The target is a methylase of polypeptide chain release factors-like protein from Actinomycetes.

Target sequence: MNLDPATRLARRPAQRTGPVVCSLLGRDWDVLRGVHCPADDFSTAYFTAHLPYGPGPFLEMGCGAGVTAITAALQGSSQVMAVDVSAAAVRNTELNARRHGVADTVRAVHSDLFTDVPAGEYDVIFWNSSFVDAPAPEGLPADLARIVFDPGYSLHRRYLHEAQQFLPPCGRLLLGFGSLGNHDLLERLAGEAGLRPVVRDSVTVPGPARLGYSLIELVRTGGAG

Starting minibinder sequence: KRLVEVPVEGSDDTDDLENEAFLNLGILFISQEIPKESVEKAKVKKIIKLPGENRYLVILEID

Predicted structure:
Amino acid sequence: MNLDPATRLARRPAQRTGPVVCSLLGRDWDVLRGVHCPADDFSTAYFTAHLPYGPGPFLEMGCGAGVTAITAALQGSSQVMAVDVSAAAVRNTELNARRHGVADTVRAVHSDLFTDVPAGEYDVIFWNSSFVDAPAPEGLPADLARIVFDPGYSLHRRYLHEAQQFLPPCGRLLLGFGSLGNHDLLERLAGEAGLRPVVRDSVTVPGPARLGYSLIELVRTGGAG
Amino acid sequence: KRLVEVPVEGSDDTDDLENEAFLNLGILFISQEIPKESVEKAKVKKIIKLPGENRYLVILEID
Repeated sequence: MNLDPATRLARRPAQRTGPVVCSLLGRDWDVLRGVHCPADDFSTAYFTAHLPYGPGPFLEMGCGAGVTAITAALQGSSQVMAVDVSAAAVRNTELNARRHGVADTVRAVHSDLFTDVPAGEYDVIFWNSSFVDAPAPEGLPADLARIVFDPGYSLHRRYLHEAQQFLPPCGRLLLGFGSLGNHDLLERLAGEAGLRPVVRDSVTVPGPARLGYSLIELVRTGGAG
Repeated sequence: KRLVEVPVEGSDDTDDLENEAFLNLGILFISQEIPKESVEKAKVKKIIKLPGENRYLVILEID
């Protein structure tokens, strides 16, 4: 059988939802009904392990079950804003923040990207992006489709523009990206937003598909930095 | 050199089994704080079909 890599990614068993308890990164995570289970999600594991956490405020777009946002708090971020368009994901992140003892540090907000995020500044802003520039396959639940697909990069365009309102001059805007992404379109959209993508870390998983993952920093052009 | 056994659920397509095994190895190594370079250098040594439907054990060789 010859499945294209984007279809393969969308169909991974790890894309299924709860209720379960799963293990990842040496910890147990509650996963509620309707929330994507992170246990078999290589991208969550990889990006969470390689993000440049610091002592300042951290924001994650698309927090899911909360693995990355909660890890930021455990790594010493002074405040963590966890944002998701799914109310179930917000509740799930709150549950896991309590499980891991960081409920006083992590705030979860139900929002379409930055629309309902309270004003503020974050030293690190991160989105493990839906980097496949294609429509989702027919029959895929909308929650799973949003994890992988962003046709025309309409969400990427909004992220690049909207995030800058929350980014101080020395703040870092980060994007989880992959080899299945449209790098040329990302570069064009970043340029329109006054940004340039810089690969800070990458990995290629061996195997016939040669899946690659890249942690990309979007750097302001013209010296804002 | 070491051998690592990775259980995989999936089709009997060898390419799919290998891709899944490497992704699962990556998750395991990252969770154990093993450098990503060890995953990148891994090679498939053997694929063993297990009892039951769609169950395999993939033997990977790492540095």

All structures and binding effects described here are computational predictions rather than measurements.

## Trial 1: positions 30 and 31

Looking at I to V at position 30 together with S to F at position 31, the predicted binding verdict is strongly unfavorable. In the starting binder, I30 in the first helix rests against target residues F42, A45 and Y46, while S31 hydrogen-bonds to the backbone of target L25. The variant cannot be placed reliably on the target. Valine offers less surface and phenylalanine lacks serine's hydroxyl, so either mutation could contribute.

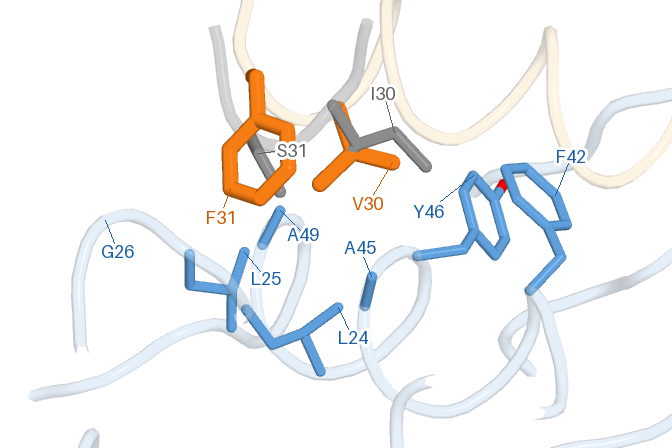
I to V at position 30 and S to F at position 31 near target L25, F42, A45 and Y46, with old side chains gray, new ones orange and target residues blue. The close-ups each come from a single predicted structure, whose polar contacts are dashed; only those that persist from model to model count as bonds in the text.

## Trial 2: position 20

The variant with E to R at position 20 is predicted to bind less tightly than the current lead, still the starting design. Binder E20 forms a salt bridge with target R12. Arginine instead brings positive charge close to both R8 and R12 of the target, making repulsion a likely cause. Binder I27 also loses contact with target D40.

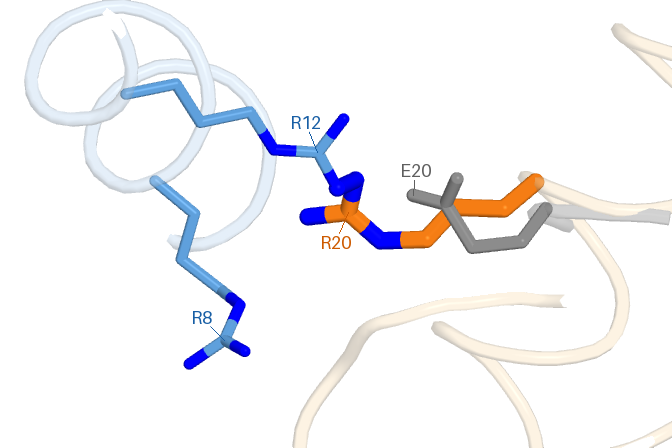
E to R at position 20, with target R8 and R12.

## Trial 3: position 31

For this binder, S to H at position 31 hinders predicted binding. Where serine hydrogen-bonds to the target's L25 backbone, histidine leaves the binding arrangement uncertain. Both bulky replacements tried here accompany a setback, suggesting that a small polar residue suits this close approach to the target.

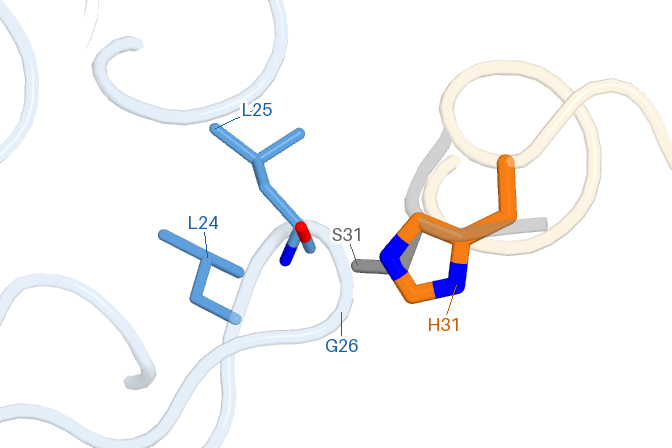
S to H at position 31, with target L24, L25 and G26.

## Trial 4: position 23

With L to D at position 23, the computed verdict is strongly unfavorable. Binder L23 nestles among target R12, F42, V205 and L211, and no dependable complex emerges with aspartate. A short, charged side chain probably sheds water at too high a cost in this largely hydrophobic setting, despite the nearby arginine.

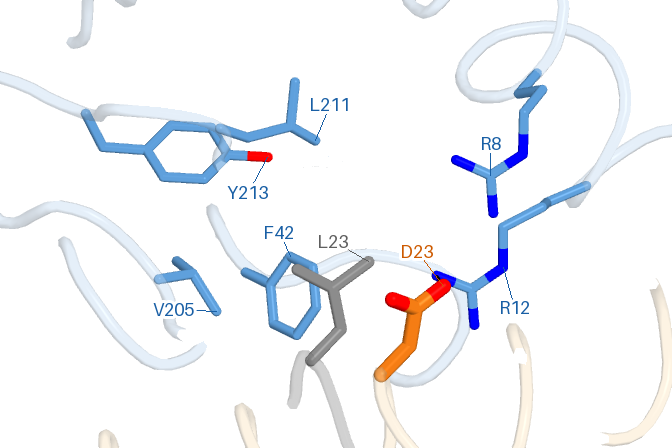
L to D at position 23, with target R12, F42, V205 and L211.

## Trial 5: position 24

The variant with N to H at position 24 is expected to bind about as well as the current lead. Binder N24 only grazes target R12 and D40, and histidine makes no lasting contact, so the position appears peripheral. Binder I30 loses contact with target F42 at no evident cost. The mutation is not carried forward.

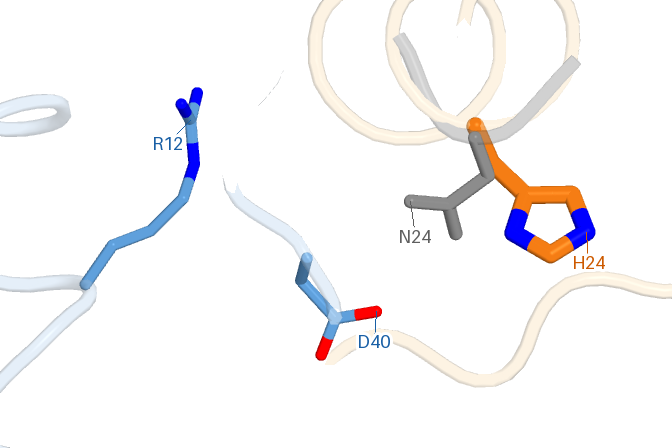
N to H at position 24, with target R12 and D40.

## Trial 6: position 20

In the prediction, E to Q at position 20 helps binding, and the variant becomes the current lead. Glutamine gives up the salt bridge to target R12 and merely brushes R12 and D40, while binder L23 gains contact with target Y213. The salt bridge thus seems dispensable. Between target residues of opposite charge, a neutral side chain may fit better than either glutamate or arginine, although the contacts alone do not settle the reason.

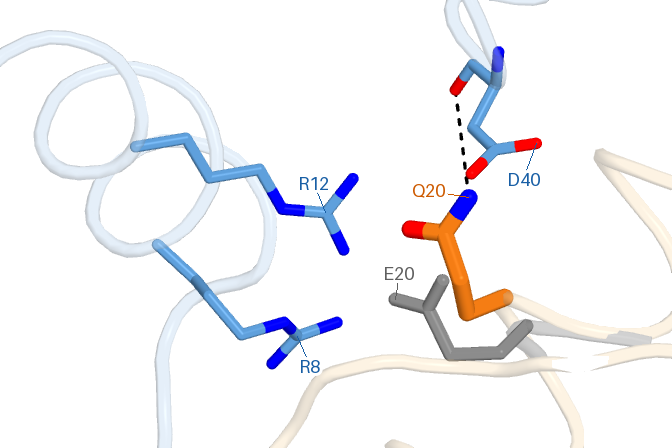
E to Q at position 20, with target R8, R12 and D40.

## Trial 7: positions 27 and 29

For I to F at position 27 combined with F to Y at position 29, the predicted verdict is favorable, and both mutations enter the current lead. Binder I27 lies against target D40, F42 and A45; phenylalanine keeps F42 and A45 but exchanges D40 for the nonpolar L24 and A39. Binder F29 has no persistent partner, whereas tyrosine meets target Y46 and H50 and hydrogen-bonds to H50.

The binder also shifts. Its L23 leaves target V205 and L211 and touches D41, its I30 reaches target A49, and its K36 pairs with target D201, while the salt bridge between binder D16 and target R8 lapses. Broader aromatic contact and the new hydrogen bond plausibly help, but the two mutations cannot be credited separately.

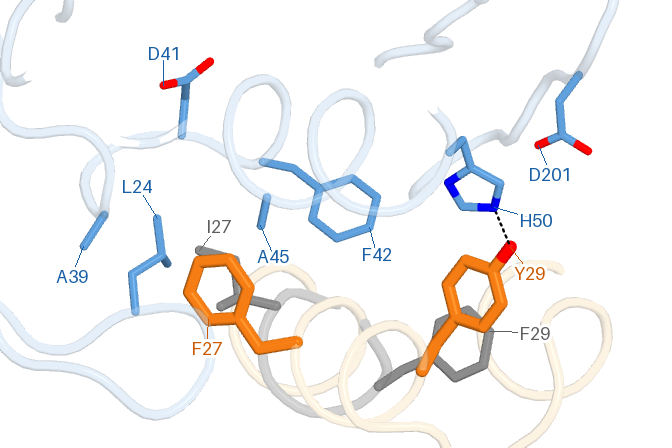
I to F at position 27 and F to Y at position 29, with target L24, A39, F42, A45 and H50.

## Trial 8: positions 26 and 32

The variant with G to A at position 26 and Q to G at position 32 should, by prediction, bind more tightly than the current lead, which it replaces. Binder G26 scarcely reaches target F42, whereas alanine sets a methyl group against it. Alanine also generally stabilizes helices relative to glycine. Position 32, in a binder loop, makes no sustained target contact in either form. The contacts offer an explanation only at position 26, but a contribution from the more flexible loop remains possible.

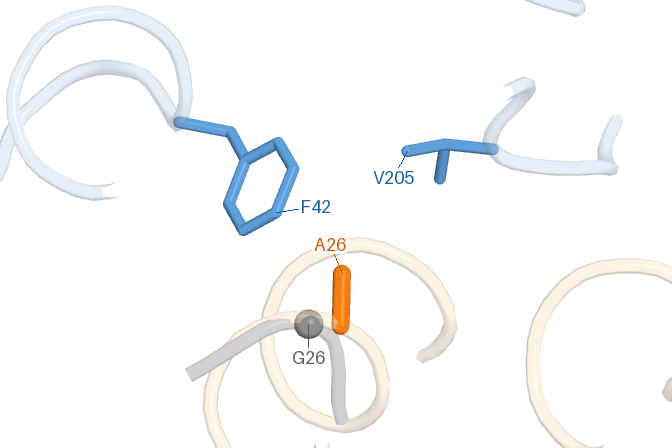
G to A at position 26, with target F42 and V205.

## Trial 9: positions 18 and 23

Together, E to N at position 18 and L to E at position 23 hinder modelled binding. Binder residue 18 touches target P208 both before and after. At position 23, leucine contacts target F42, while glutamate contacts D41 and F42 and hydrogen-bonds to the F42 backbone. That bond may not repay the cost of placing a carboxylate beside an aromatic ring and an acidic residue. This reading agrees with the aspartate result, though the share of position 18 is unknown.

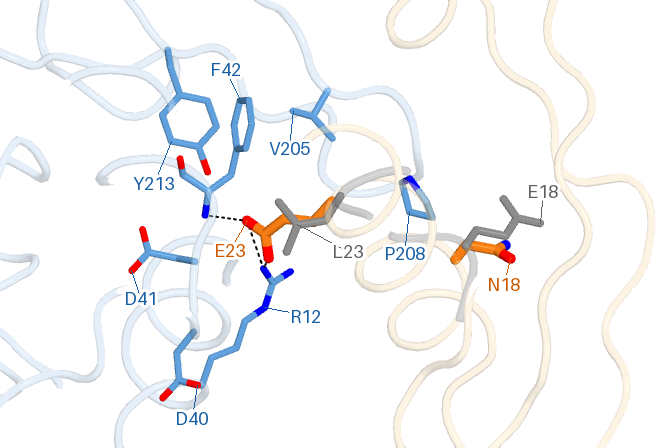
E to N at position 18 and L to E at position 23, with target D41, F42 and P208.

## Trial 10: position 19

Turning to N to V at position 19, the computed verdict is unfavorable. Binder N19 lies along target P208 and A209 and hydrogen-bonds to the A209 backbone. Valine retains only P208, and its side chain cannot form hydrogen bonds. Binder D16 recovers its salt bridge to target R8, apparently too little to replace this polar anchor.

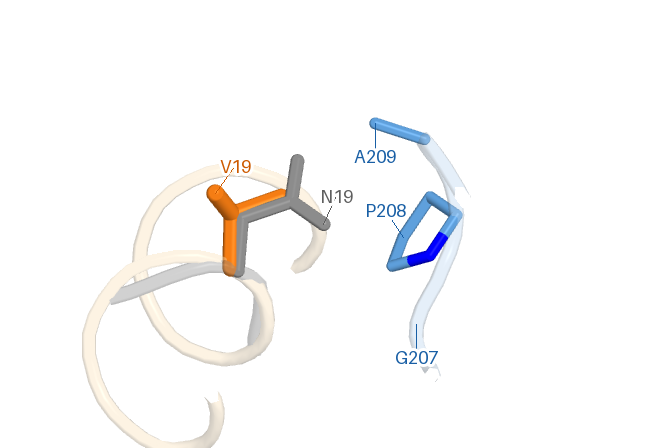
N to V at position 19, with target G207, P208 and A209.

## Trial 11: positions 19 and 29

The variant carrying N to I at position 19 and Y to I at position 29 is expected to bind far less tightly than the current lead. Its position on the target is unresolved. Isoleucine can reproduce neither the hydrogen bond from binder N19 to the target's A209 backbone nor that from binder Y29 to target H50, and it lacks the ring that meets target Y46. These losses may compound, but their individual costs are unclear.

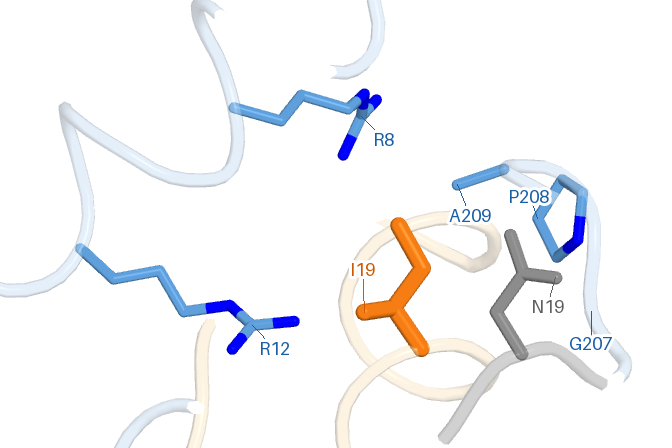
N to I at position 19, with target G207, P208 and A209.

## Trial 12: position 30

For this binder, I to T at position 30 helps predicted binding and is carried into the current lead. Isoleucine contacts target F42, Y46 and A49; threonine keeps F42 and A49 and trades Y46 for A45. Elsewhere, binder F27 gains contact with target A39, binder Y29 reaches target F42, and binder D16 forms its salt bridge with target R8. No hydrogen bond from threonine to the target appears, so its smaller size may simply let the neighboring rings settle. The similarly sized valine of trial 1 is no fair comparison, because it comes with phenylalanine at position 31.

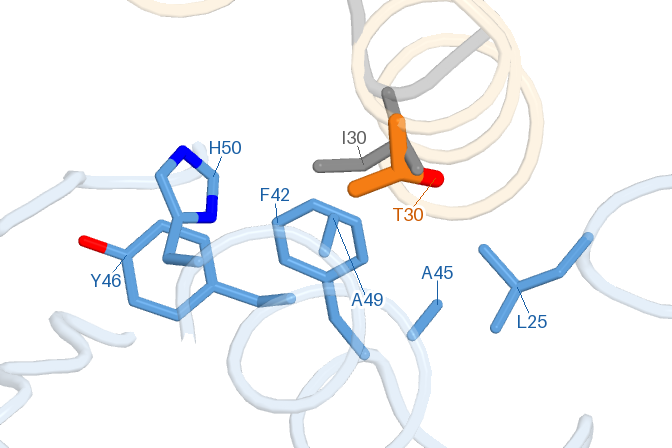
I to T at position 30, with target F42, A45, Y46 and A49.

## Trial 13: positions 18 and 19

Looking at E to W at position 18 with N to F at position 19, the predicted verdict is strongly unfavorable. Binder E18 and N19 both adjoin target P208, with N19 hydrogen-bonded to the A209 backbone, but the variant has no well-defined placement. The large rings may crowd this target loop. The result also fits the pattern that every nonpolar replacement of N19 accompanies weaker predicted binding.

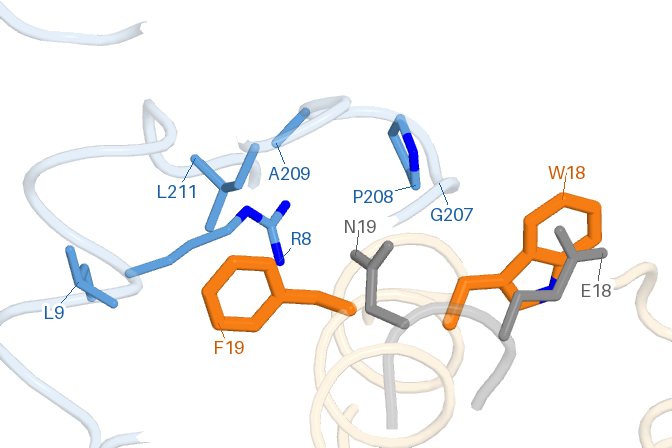
E to W at position 18 and N to F at position 19, with target G207, P208 and A209.

## Trial 14: positions 27 and 29

The variant with F to K at position 27 and Y to F at position 29 is predicted to bind much less tightly than the current lead. Lysine exchanges the contacts of binder F27 with target L24, A39, F42 and A45 for a hydrogen bond to the A39 backbone. Phenylalanine at position 29 stays beside target Y46 and H50 and reaches V203, but loses F42 and the hydrogen bond to H50. Binder L23 moves from target D41 to V205, and binder T30 from target A49 to Y46. Both the lost hydrophobic contact and the missing hydroxyl could matter.

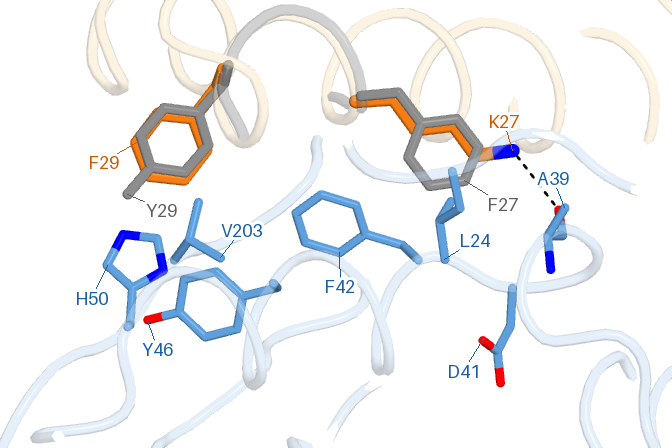
F to K at position 27 and Y to F at position 29, with target L24, A39, F42, Y46 and H50.

## Trial 15: position 27

In the model, F to W at position 27 greatly hinders binding. Like phenylalanine, tryptophan contacts target L24, F42 and A45, but it touches D41 in place of A39. Binder Y29 slips from target F42 toward V203, binder L23 loses target D41, and binder T30 loses target A49. The larger ring seems to displace its neighbors, suggesting that size matters here as well as aromatic character.

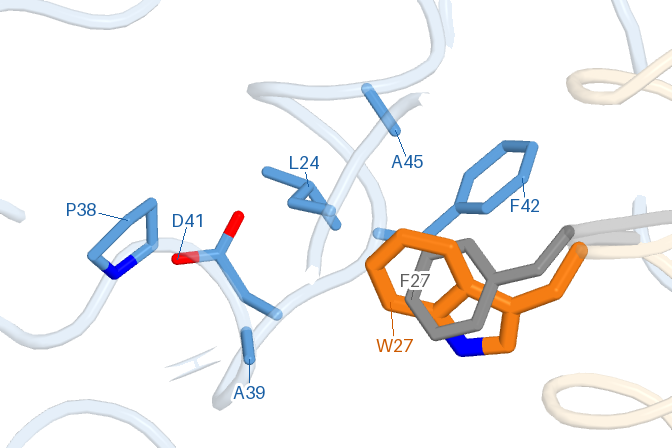
F to W at position 27, with target L24, A39, D41, F42 and A45.

## What the target asks of a binder

The best design overall comes from trial 12, with a confidently modelled interface and far better predicted binding than the start. It carries E to Q at position 20, G to A at position 26, I to F at position 27, F to Y at position 29, I to T at position 30 and Q to G at position 32.

Final sequence: KRLVEVPVEGSDDTDDLENQAFLNLAFLYTSGEIPKESVEKAKVKKIIKLPGENRYLVILEID

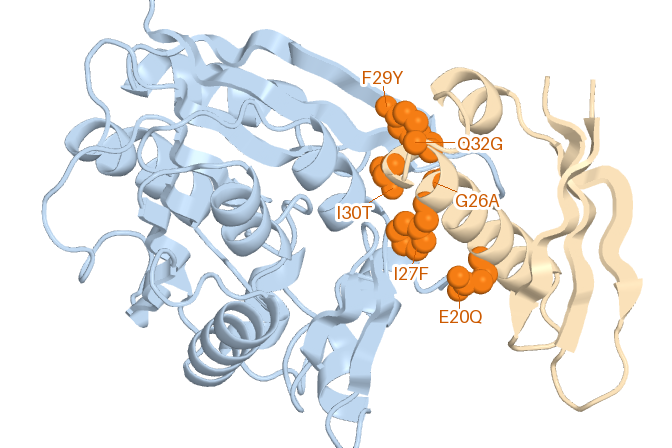
The whole final complex, with the target pale blue, the binder pale orange and side chains that differ from the start as orange spheres.

The predictions favor a close fit around target F42, which binder L23, A26, F27, Y29 and T30 all touch. They favor leucine over acidic residues at position 23, phenylalanine over the larger tryptophan at position 27, and compact threonine over isoleucine at position 30. Alanine at position 26 and tyrosine hydrogen-bonded to target H50 at position 29 also appear suitable, although each is tested only alongside another mutation.

Around this core, the predictions favor asparagine at position 19 for the target's A209 backbone, neutral glutamine at position 20 and a small serine at position 31. Binder D15, E18 and F22 line the target's P206 to P208 loop, and binder D16 pairs with target R8. From the second helix, binder K36 and E40 engage the target strand from D201 to T204, though neither is varied. The changes to avoid, according to the predictions, are nonpolar residues at position 19, positive charge at position 20, negative charge at position 23, an oversized ring and probably lysine at position 27, and bulk at position 31.